An arginine on a β-strand, with a second arginine in the loop nearby, marks this site on an RNA-binding S4 domain-containing protein from Alphaproteobacteria. The binder is a nanobody. All structures and binding effects described here are inferred by computation, not observed in experiments.

Target sequence: MDRQRLDKWLWHARVVKTRTDAAALVAKGRVRINGARQTSPGHAVKAGEVLTITLDSRVRILKITGFAERRGDSAAARAIYVDLQPAPE

Starting nanobody: QVQLVESGGGLVQPGGSLRLSCAASGFTISSYFMTWVRQAPGKGPEWIAVIMTDGEIARTDSTKGRFTISRDNAKNTLYLQMTSLKPEDTALYYCAKIPQTAYDVGYRGPGTQVTVSS

Modelled complex:
């Protein structure tokens, strides 16, 4: 598997609780791929792309590293991305 | 070399206002997504606001009516205007450059302390 729908990936990564919430998040313009806004929940994402996700209480910056066939537990979710966080100099 | 230096924090009474500044050097702030983050003692970091390269702003719901992110590209400086401050806003506030692609490197400053107390 080398690509997946954006909304499905966000749900598998446990960025949101439900597939419906994932689709809504994308449609609201809260997700950018490599800096560019994406509003189509069905847009295919690939490994190596960086998502900027503006949630109500936080911003997530996630580099896609893989895809799951199903929504697993928290460990399975963390296995499909690298969390890119700013660090002090 | 990249630097971010925050200033403008301090002790303020509830209901007060502060303007935080984040002076950037070594890169152009308008070329990157820039953010303000706060961290209270014993808590994880909390995102406050982001300004995108095109000027679009996104804010946390908890502060969207009281805190406003902006930038002055001529001064290469990011701002956070804070109003109606509450004791719950007490935290270390820092600015950060957000990586947007796999090839970007993120940076954050050391922060400026905001203490809201009577």
């Amino acid at each position: 598997m080398d690509r997946q729908r954006l909304d499905k990936w966000l749900w598998h990564a446990r960025v949101v609780k439900t597939r419906t919430d994932a689709a809504a998040l994308v449609a609201k313009g809260r997700v950018r791929i490599n800096g560019a806004r994406q509003t189509s929940p069905g847009h295919a994402v690939k490994a190596g792309e960086v998502l900027t996700i503006t949630l109500d209480s936080r911003v997530r910056i996630l580099k896609i590293t893989g895809f799951a066939e199903r929504r697993g537990d928290s460990a399975a979710a963390r296995a499909i991305y690298v969390d890119l966080q700013p660090a002090p100099e | 070399q990249v630097q971010l230096v925050e200033s403008g924090g301090g002790l303020v009474q509830p209901g007060g206002s502060l303007r935080l500044s984040c002076a950037a050097s070594g890169f152009t702030i308008s070329s990157y997504f820039m953010t303000w983050v706060r961290q209270a003692p014993g808590k994880g970091p909390e995102w406050i606001a982001v300004i995108m390269t095109d000027g679009e702003i996104a804010r946390t719901d908890s502060t969207k009516g009281r805190f406003t992110i902006s930038r002055d590209n001529a001064k290469n400086t990011l701002y956070l205007q804070m109003t109606s401050l509450k004791p719950e806003d007490t935290a270390l506030y820092y600015c950060a450059k957000i990586p947007q692609t796999a090839y970007d490197v993120g940076y954050r400053g050391p922060g400026t302390q905001v203490t809201v107390s009577s």

Numbering is sequential along each chain and follows no antibody scheme. Each variant is made from, and compared with, the best design so far, called the template.

## A58->D

The binder's A58, in CDR2, rests against target T54. Is binding preserved in the A58->D variant?

No, predicted binding is reduced. The variant has no reliable placement on the target, perhaps because a charged group is costly to bury where a methyl fits.

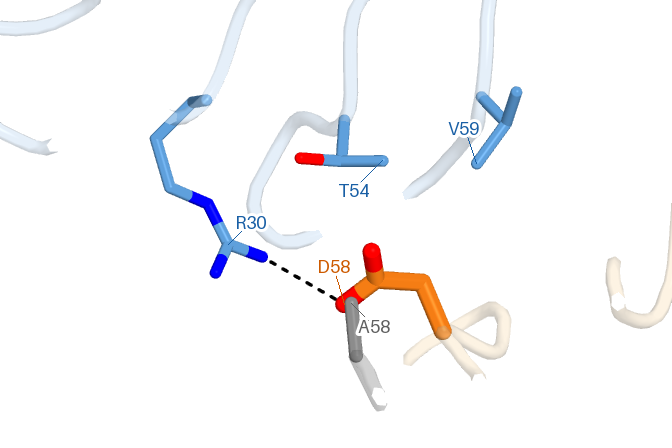
A58->D near target R30, T54 and V59, with the old side chain gray, the new one orange and target residues blue. The close-ups each come from a single predicted structure, whose polar contacts are dashed; the text goes by what most predictions agree on, which may be fewer bonds.

## I98->L

In CDR3, I98 contacts target I61. Can the I98->L variant out-bind the template?

Yes, it is predicted to. L98 still meets I61, and the binder's P99 gains contacts with target I61 and L84. Moving the side chain's branch point may let the loop settle closer. The edit is carried forward.

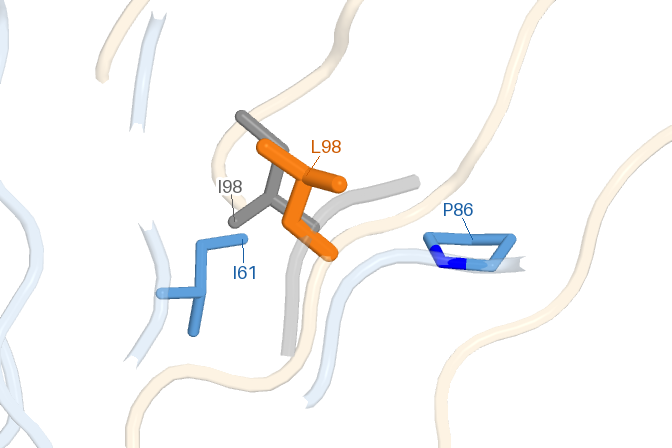
I98->L beside target I61 and P86.

## F33->Y

F33, in CDR1, lies against target R32, G35 and T52. Is this binder improved by F33->Y?

It appears not; modelled binding worsens sharply. No dependable bound arrangement emerges, which suggests that the added hydroxyl is poorly accommodated.

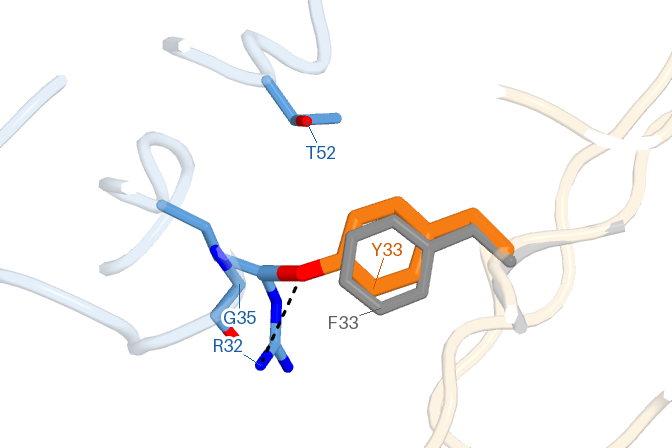
F33->Y with target R32, G35 and T52.

## Q100->A

Q100, in CDR3, only grazes target N34, G35 and V50. Does the Q100->A variant show enhanced affinity over the template?

No, predicted affinity is greatly diminished. The binder's position becomes uncertain, a loss that such faint contacts do not explain.

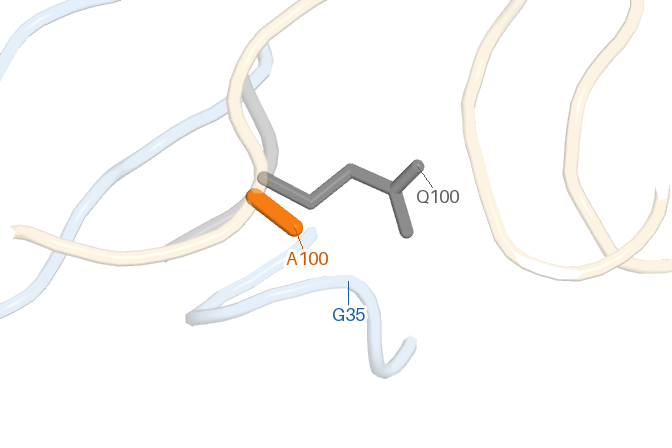
Q100->A near target G35.

## V50->D

The binder's own V50, in CDR2, brushes target T54. With V50->D, is binding tightened or loosened?

Much loosened, by the look of the prediction. The complex is poorly defined, possibly because aspartate puts a charge in a sheltered spot suited to valine.

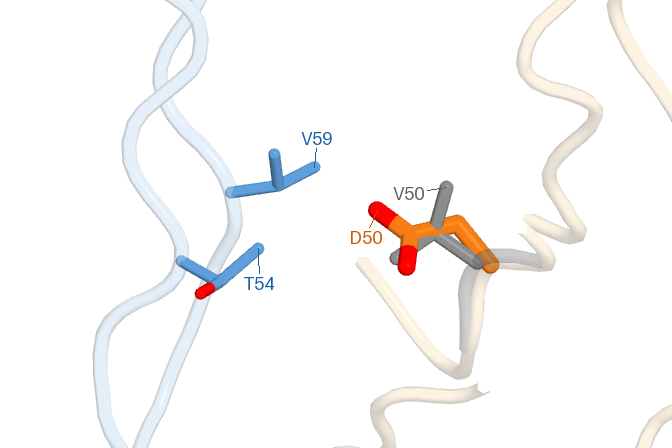
Binder V50->D, overlaid on the template's pose, near target T54 and V59.

## Q100->K

The binder's Q100 lightly touches target N34, G35 and V50. Does the Q100->K variant represent an improvement in binding?

No, a large computed regression. K100 does lean on target G35, so contacts alone leave the drop unexplained; a positive charge may be unwelcome near the target's arginines.

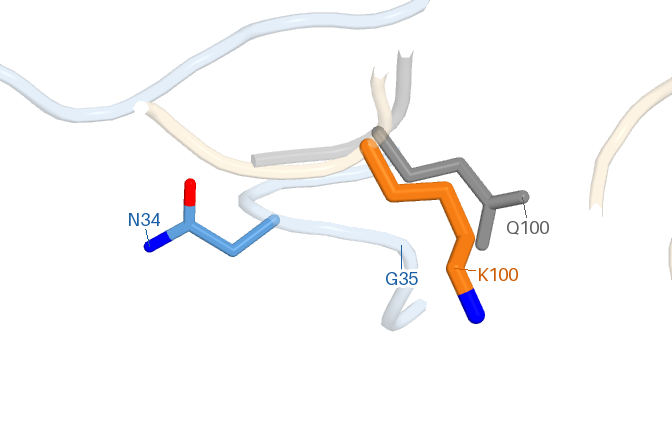
Q100->K beside target N34 and G35.

## E56->R

E56, in CDR2, forms salt bridges with target R32 and R37. Is binding preserved in the E56->R variant?

No, it is expected to fall steeply. No convincing complex results, probably because reversing the charge turns attraction to both arginines into repulsion.

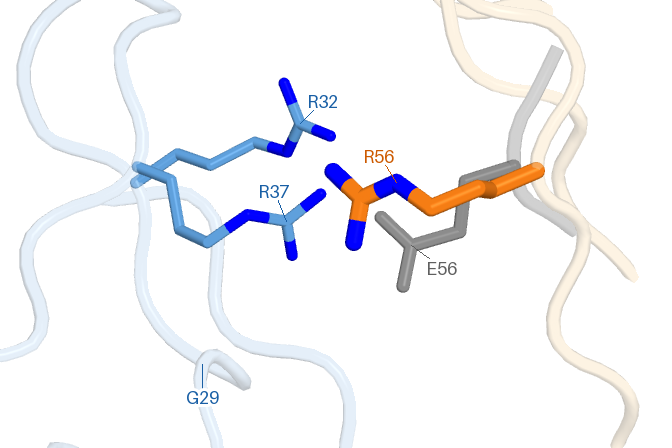
E56->R, overlaid on the template's pose, with target G29, R32 and R37.

## M52->W

M52, in CDR2, lies along target R32. Can the M52->W variant out-bind the template?

No, it falls short in the prediction. W52 touches target R32 and T52, but binder A58 leaves target T54, and binder D61 loses a backbone hydrogen bond to target D56. The bulky indole may wedge the surfaces apart.

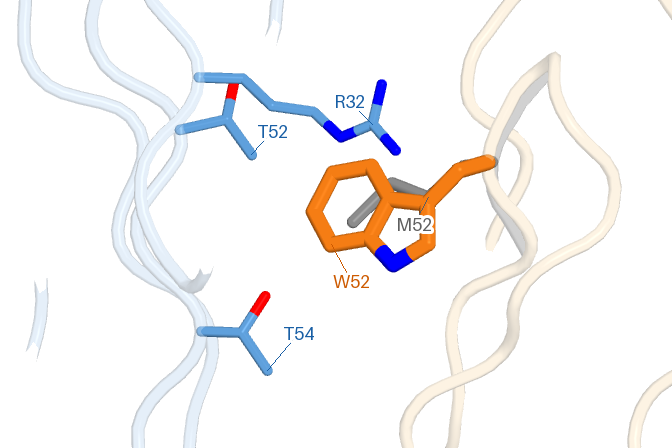
M52->W with target R32, T52 and T54.

## D54->G

In the template, CDR2's D54 makes salt bridges to target R32 and R37. Is this binder improved by D54->G?

It appears not; computed binding is far weaker. The binder finds no clear seat, plausibly because glycine offers the arginines no countercharge.

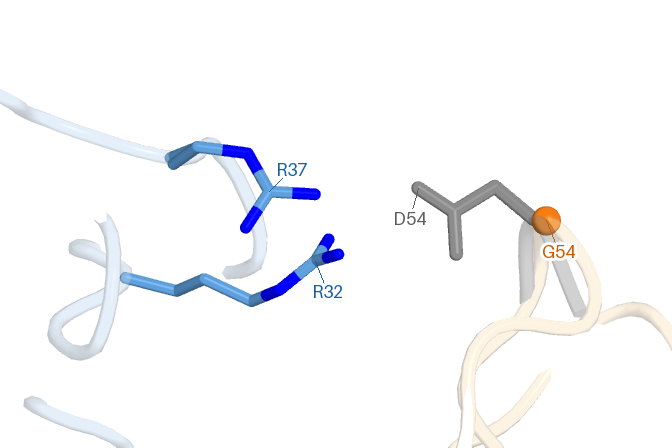
D54->G, overlaid on the template's pose, near target R32 and R37.

## M52->L

The binder's M52 meets target R32 with a flexible, unbranched chain. Does the M52->L variant show enhanced affinity?

No, modelled affinity is severely diminished, and the bound geometry is uncertain. Hydrophobicity alone seems insufficient, and branched leucine may fit poorly against the arginine.

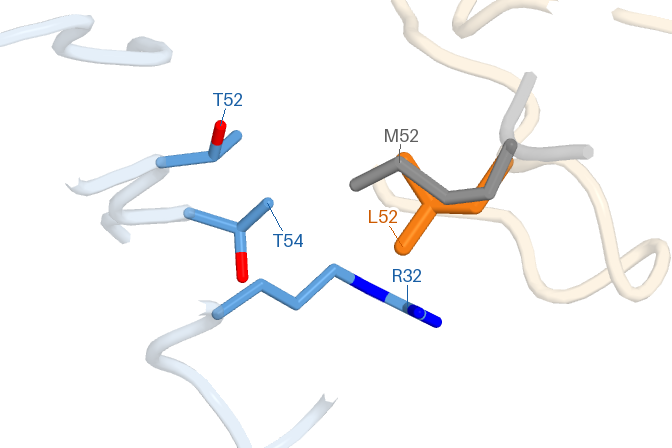
M52->L with target R32, T52 and T54.

## P99->V

P99, in CDR3, nestles against target I61 and L84. With P99->V, is binding tightened or loosened?

Loosened, going by the prediction. V99 only skims target T52, I61 and L84, suggesting that proline's ring holds the loop against this hydrophobic patch.

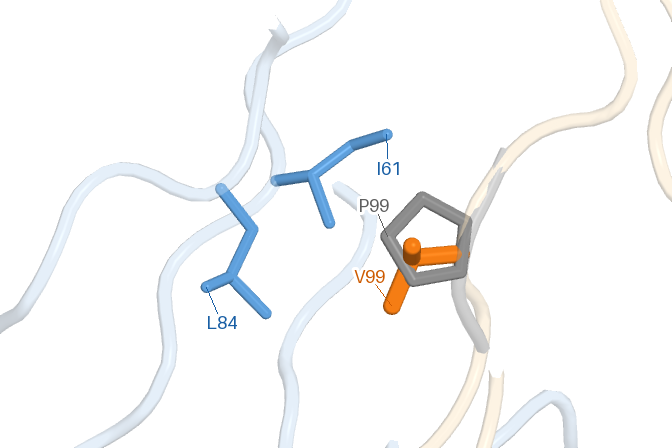
P99->V beside target I61 and L84.

## F33->E

The ring of binder F33 covers target R32, G35 and T52. Does the F33->E variant represent an improvement in binding?

No, a major predicted regression, with no trustworthy placement. Glutamate could in principle pair with R32, but that apparently cannot replace the ring's broad, nonpolar face.

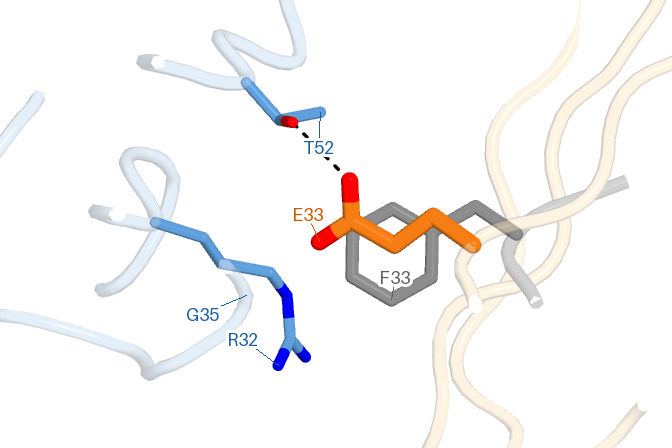
F33->E with target R32, G35 and T52.

## D54->W

The binder's D54 pairs with target R32 and R37. Is binding preserved in the D54->W variant?

No, computed binding is heavily reduced, and the complex is ill-defined. Since tiny glycine and large tryptophan fare alike, the missing negative charge is the likely common cause.

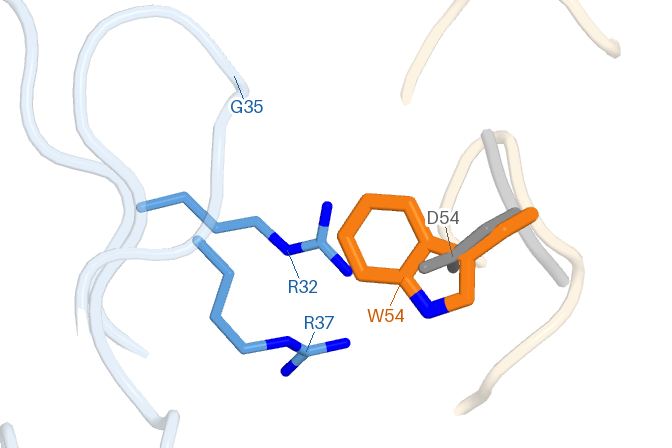
D54->W, overlaid on the template's pose, near target R32, G35 and R37.

## P99->G

The binder's P99 sits on target I61 and L84. Can the P99->G variant out-bind the template?

No, it is predicted to fall far short, with no settled way of binding. Glycine removes the side chain and frees the backbone, which may explain why it costs more than valine.

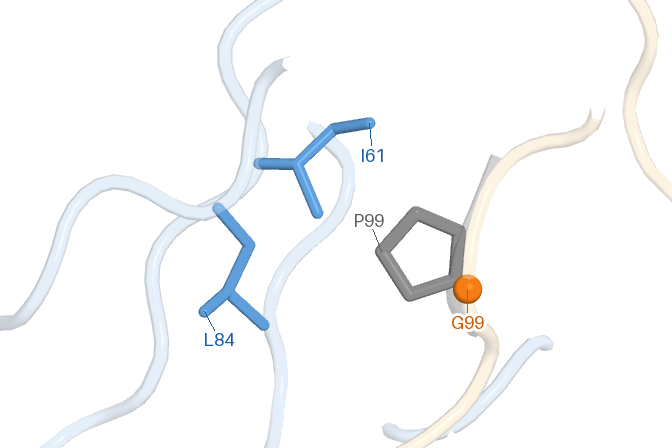
P99->G, overlaid on the template's pose, beside target I61 and L84.

## F33->L

The binder's F33 spans target R32, G35 and T52. Is this binder improved by F33->L?

It appears not; predicted binding worsens. L33 reaches only T52, and the backbone hydrogen bond between binder D61 and target D56 disappears. Leucine does less harm than tyrosine or glutamate, perhaps because it remains wholly nonpolar.

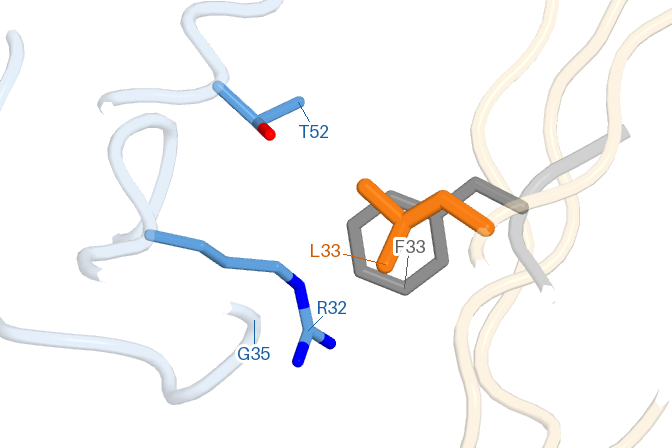
F33->L with target R32, G35 and T52.

## Q100->S

The binder's Q100 is just within reach of target N34, G35 and V50. Does the Q100->S variant show enhanced affinity?

No, expected affinity is much diminished, and the binder cannot be placed reliably. The contacts again give no explanation, though the losses with alanine, lysine and serine hint that glutamine supports the loop's shape.

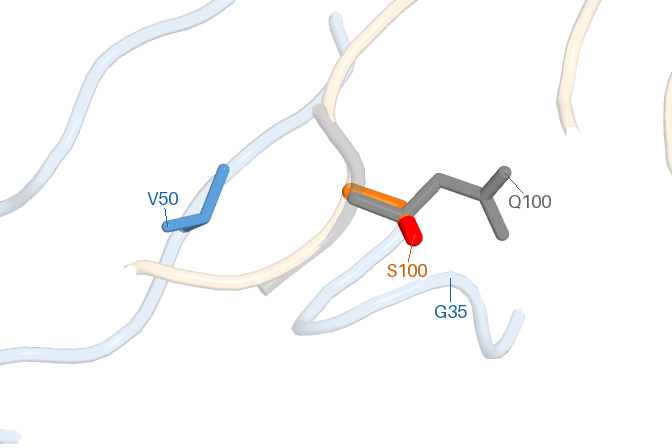
Q100->S near target G35 and V50.

## E56->D

The binder's E56 bridges target R32 and R37. With E56->D, is binding tightened or loosened?

Tightened, as modelled. The new aspartate keeps both salt bridges, and its shorter chain may give up less freedom in forming them. The edit joins I98->L in the template.

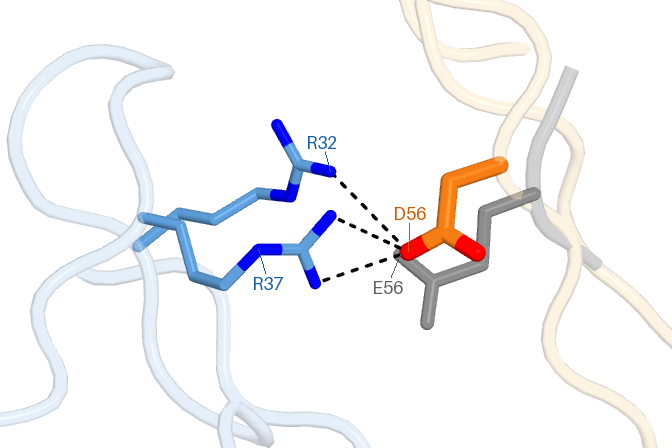
E56->D with target R32 and R37.

## M52->F

The binder's M52 rests on target R32. Does the M52->F variant represent an improvement in binding?

Yes, a predicted improvement. F52 stays against R32, although binder D56 loses its salt bridge to that arginine. A flat ring may suit arginine better than methionine or leucine does, without tryptophan's bulk; those two replacements, however, are tested only with E56 in the binder. The template takes on this edit.

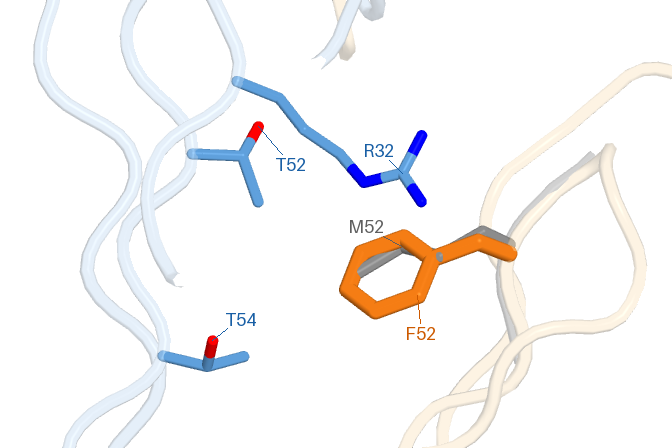
M52->F with target R32, T52 and T54.

## T101->I

T101, in CDR3, contacts target N34. Is binding preserved in the T101->I variant?

Yes, predicted binding is essentially preserved. I101 makes the same contact, so threonine's hydroxyl seems dispensable. With nothing gained, the template keeps T101.

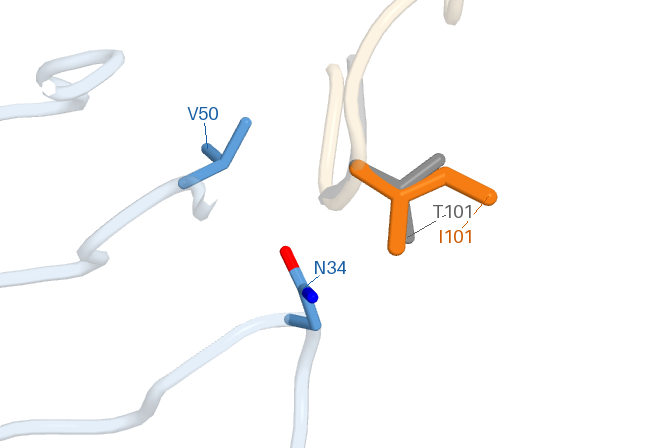
T101->I near target N34 and V50.

## What does this target want from a binder?

The best design is I98->L + E56->D + M52->F. It is predicted to bind far better than the starting nanobody, with a confidently modelled interface.

Final sequence: QVQLVESGGGLVQPGGSLRLSCAASGFTISSYFMTWVRQAPGKGPEWIAVIFTDGDIARTDSTKGRFTISRDNAKNTLYLQMTSLKPEDTALYYCAKLPQTAYDVGYRGPGTQVTVSS

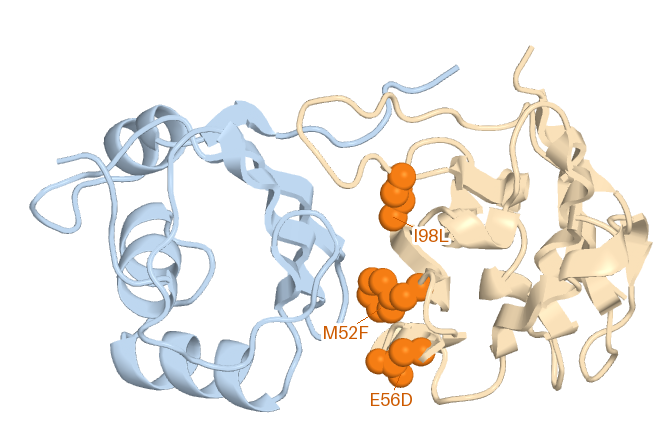
The whole final complex, with the target pale blue, the binder pale orange and side chains that differ from the start as orange spheres.

Around the target's arginines, the predictions favor rings and acids. Binder F33 and F52 lie against R32, binder D54 pairs with R32 and R37, and binder D56, preferred over glutamate, pairs with R37.

On the target's hydrophobic patch of I61, L84 and P86, they favor leucine at binder position 98 and rigid proline at 99. The neighboring Q100 is best retained despite its faint contacts, while position 101 accepts threonine or isoleucine. Framework residues W47, D61 and R108 also meet the target, but no variant tests them.

The predictions argue against removing or reversing the binder's negative charges at 54 and 56, and equally against adding aspartate at 50 or 58, opposite target T54. They also disfavor glycine or valine at 99, tyrosine, leucine or glutamate at 33, and leucine or tryptophan at 52. Beside target R32, phenylalanine is the best modelled fit of the side chains tried at both 33 and 52.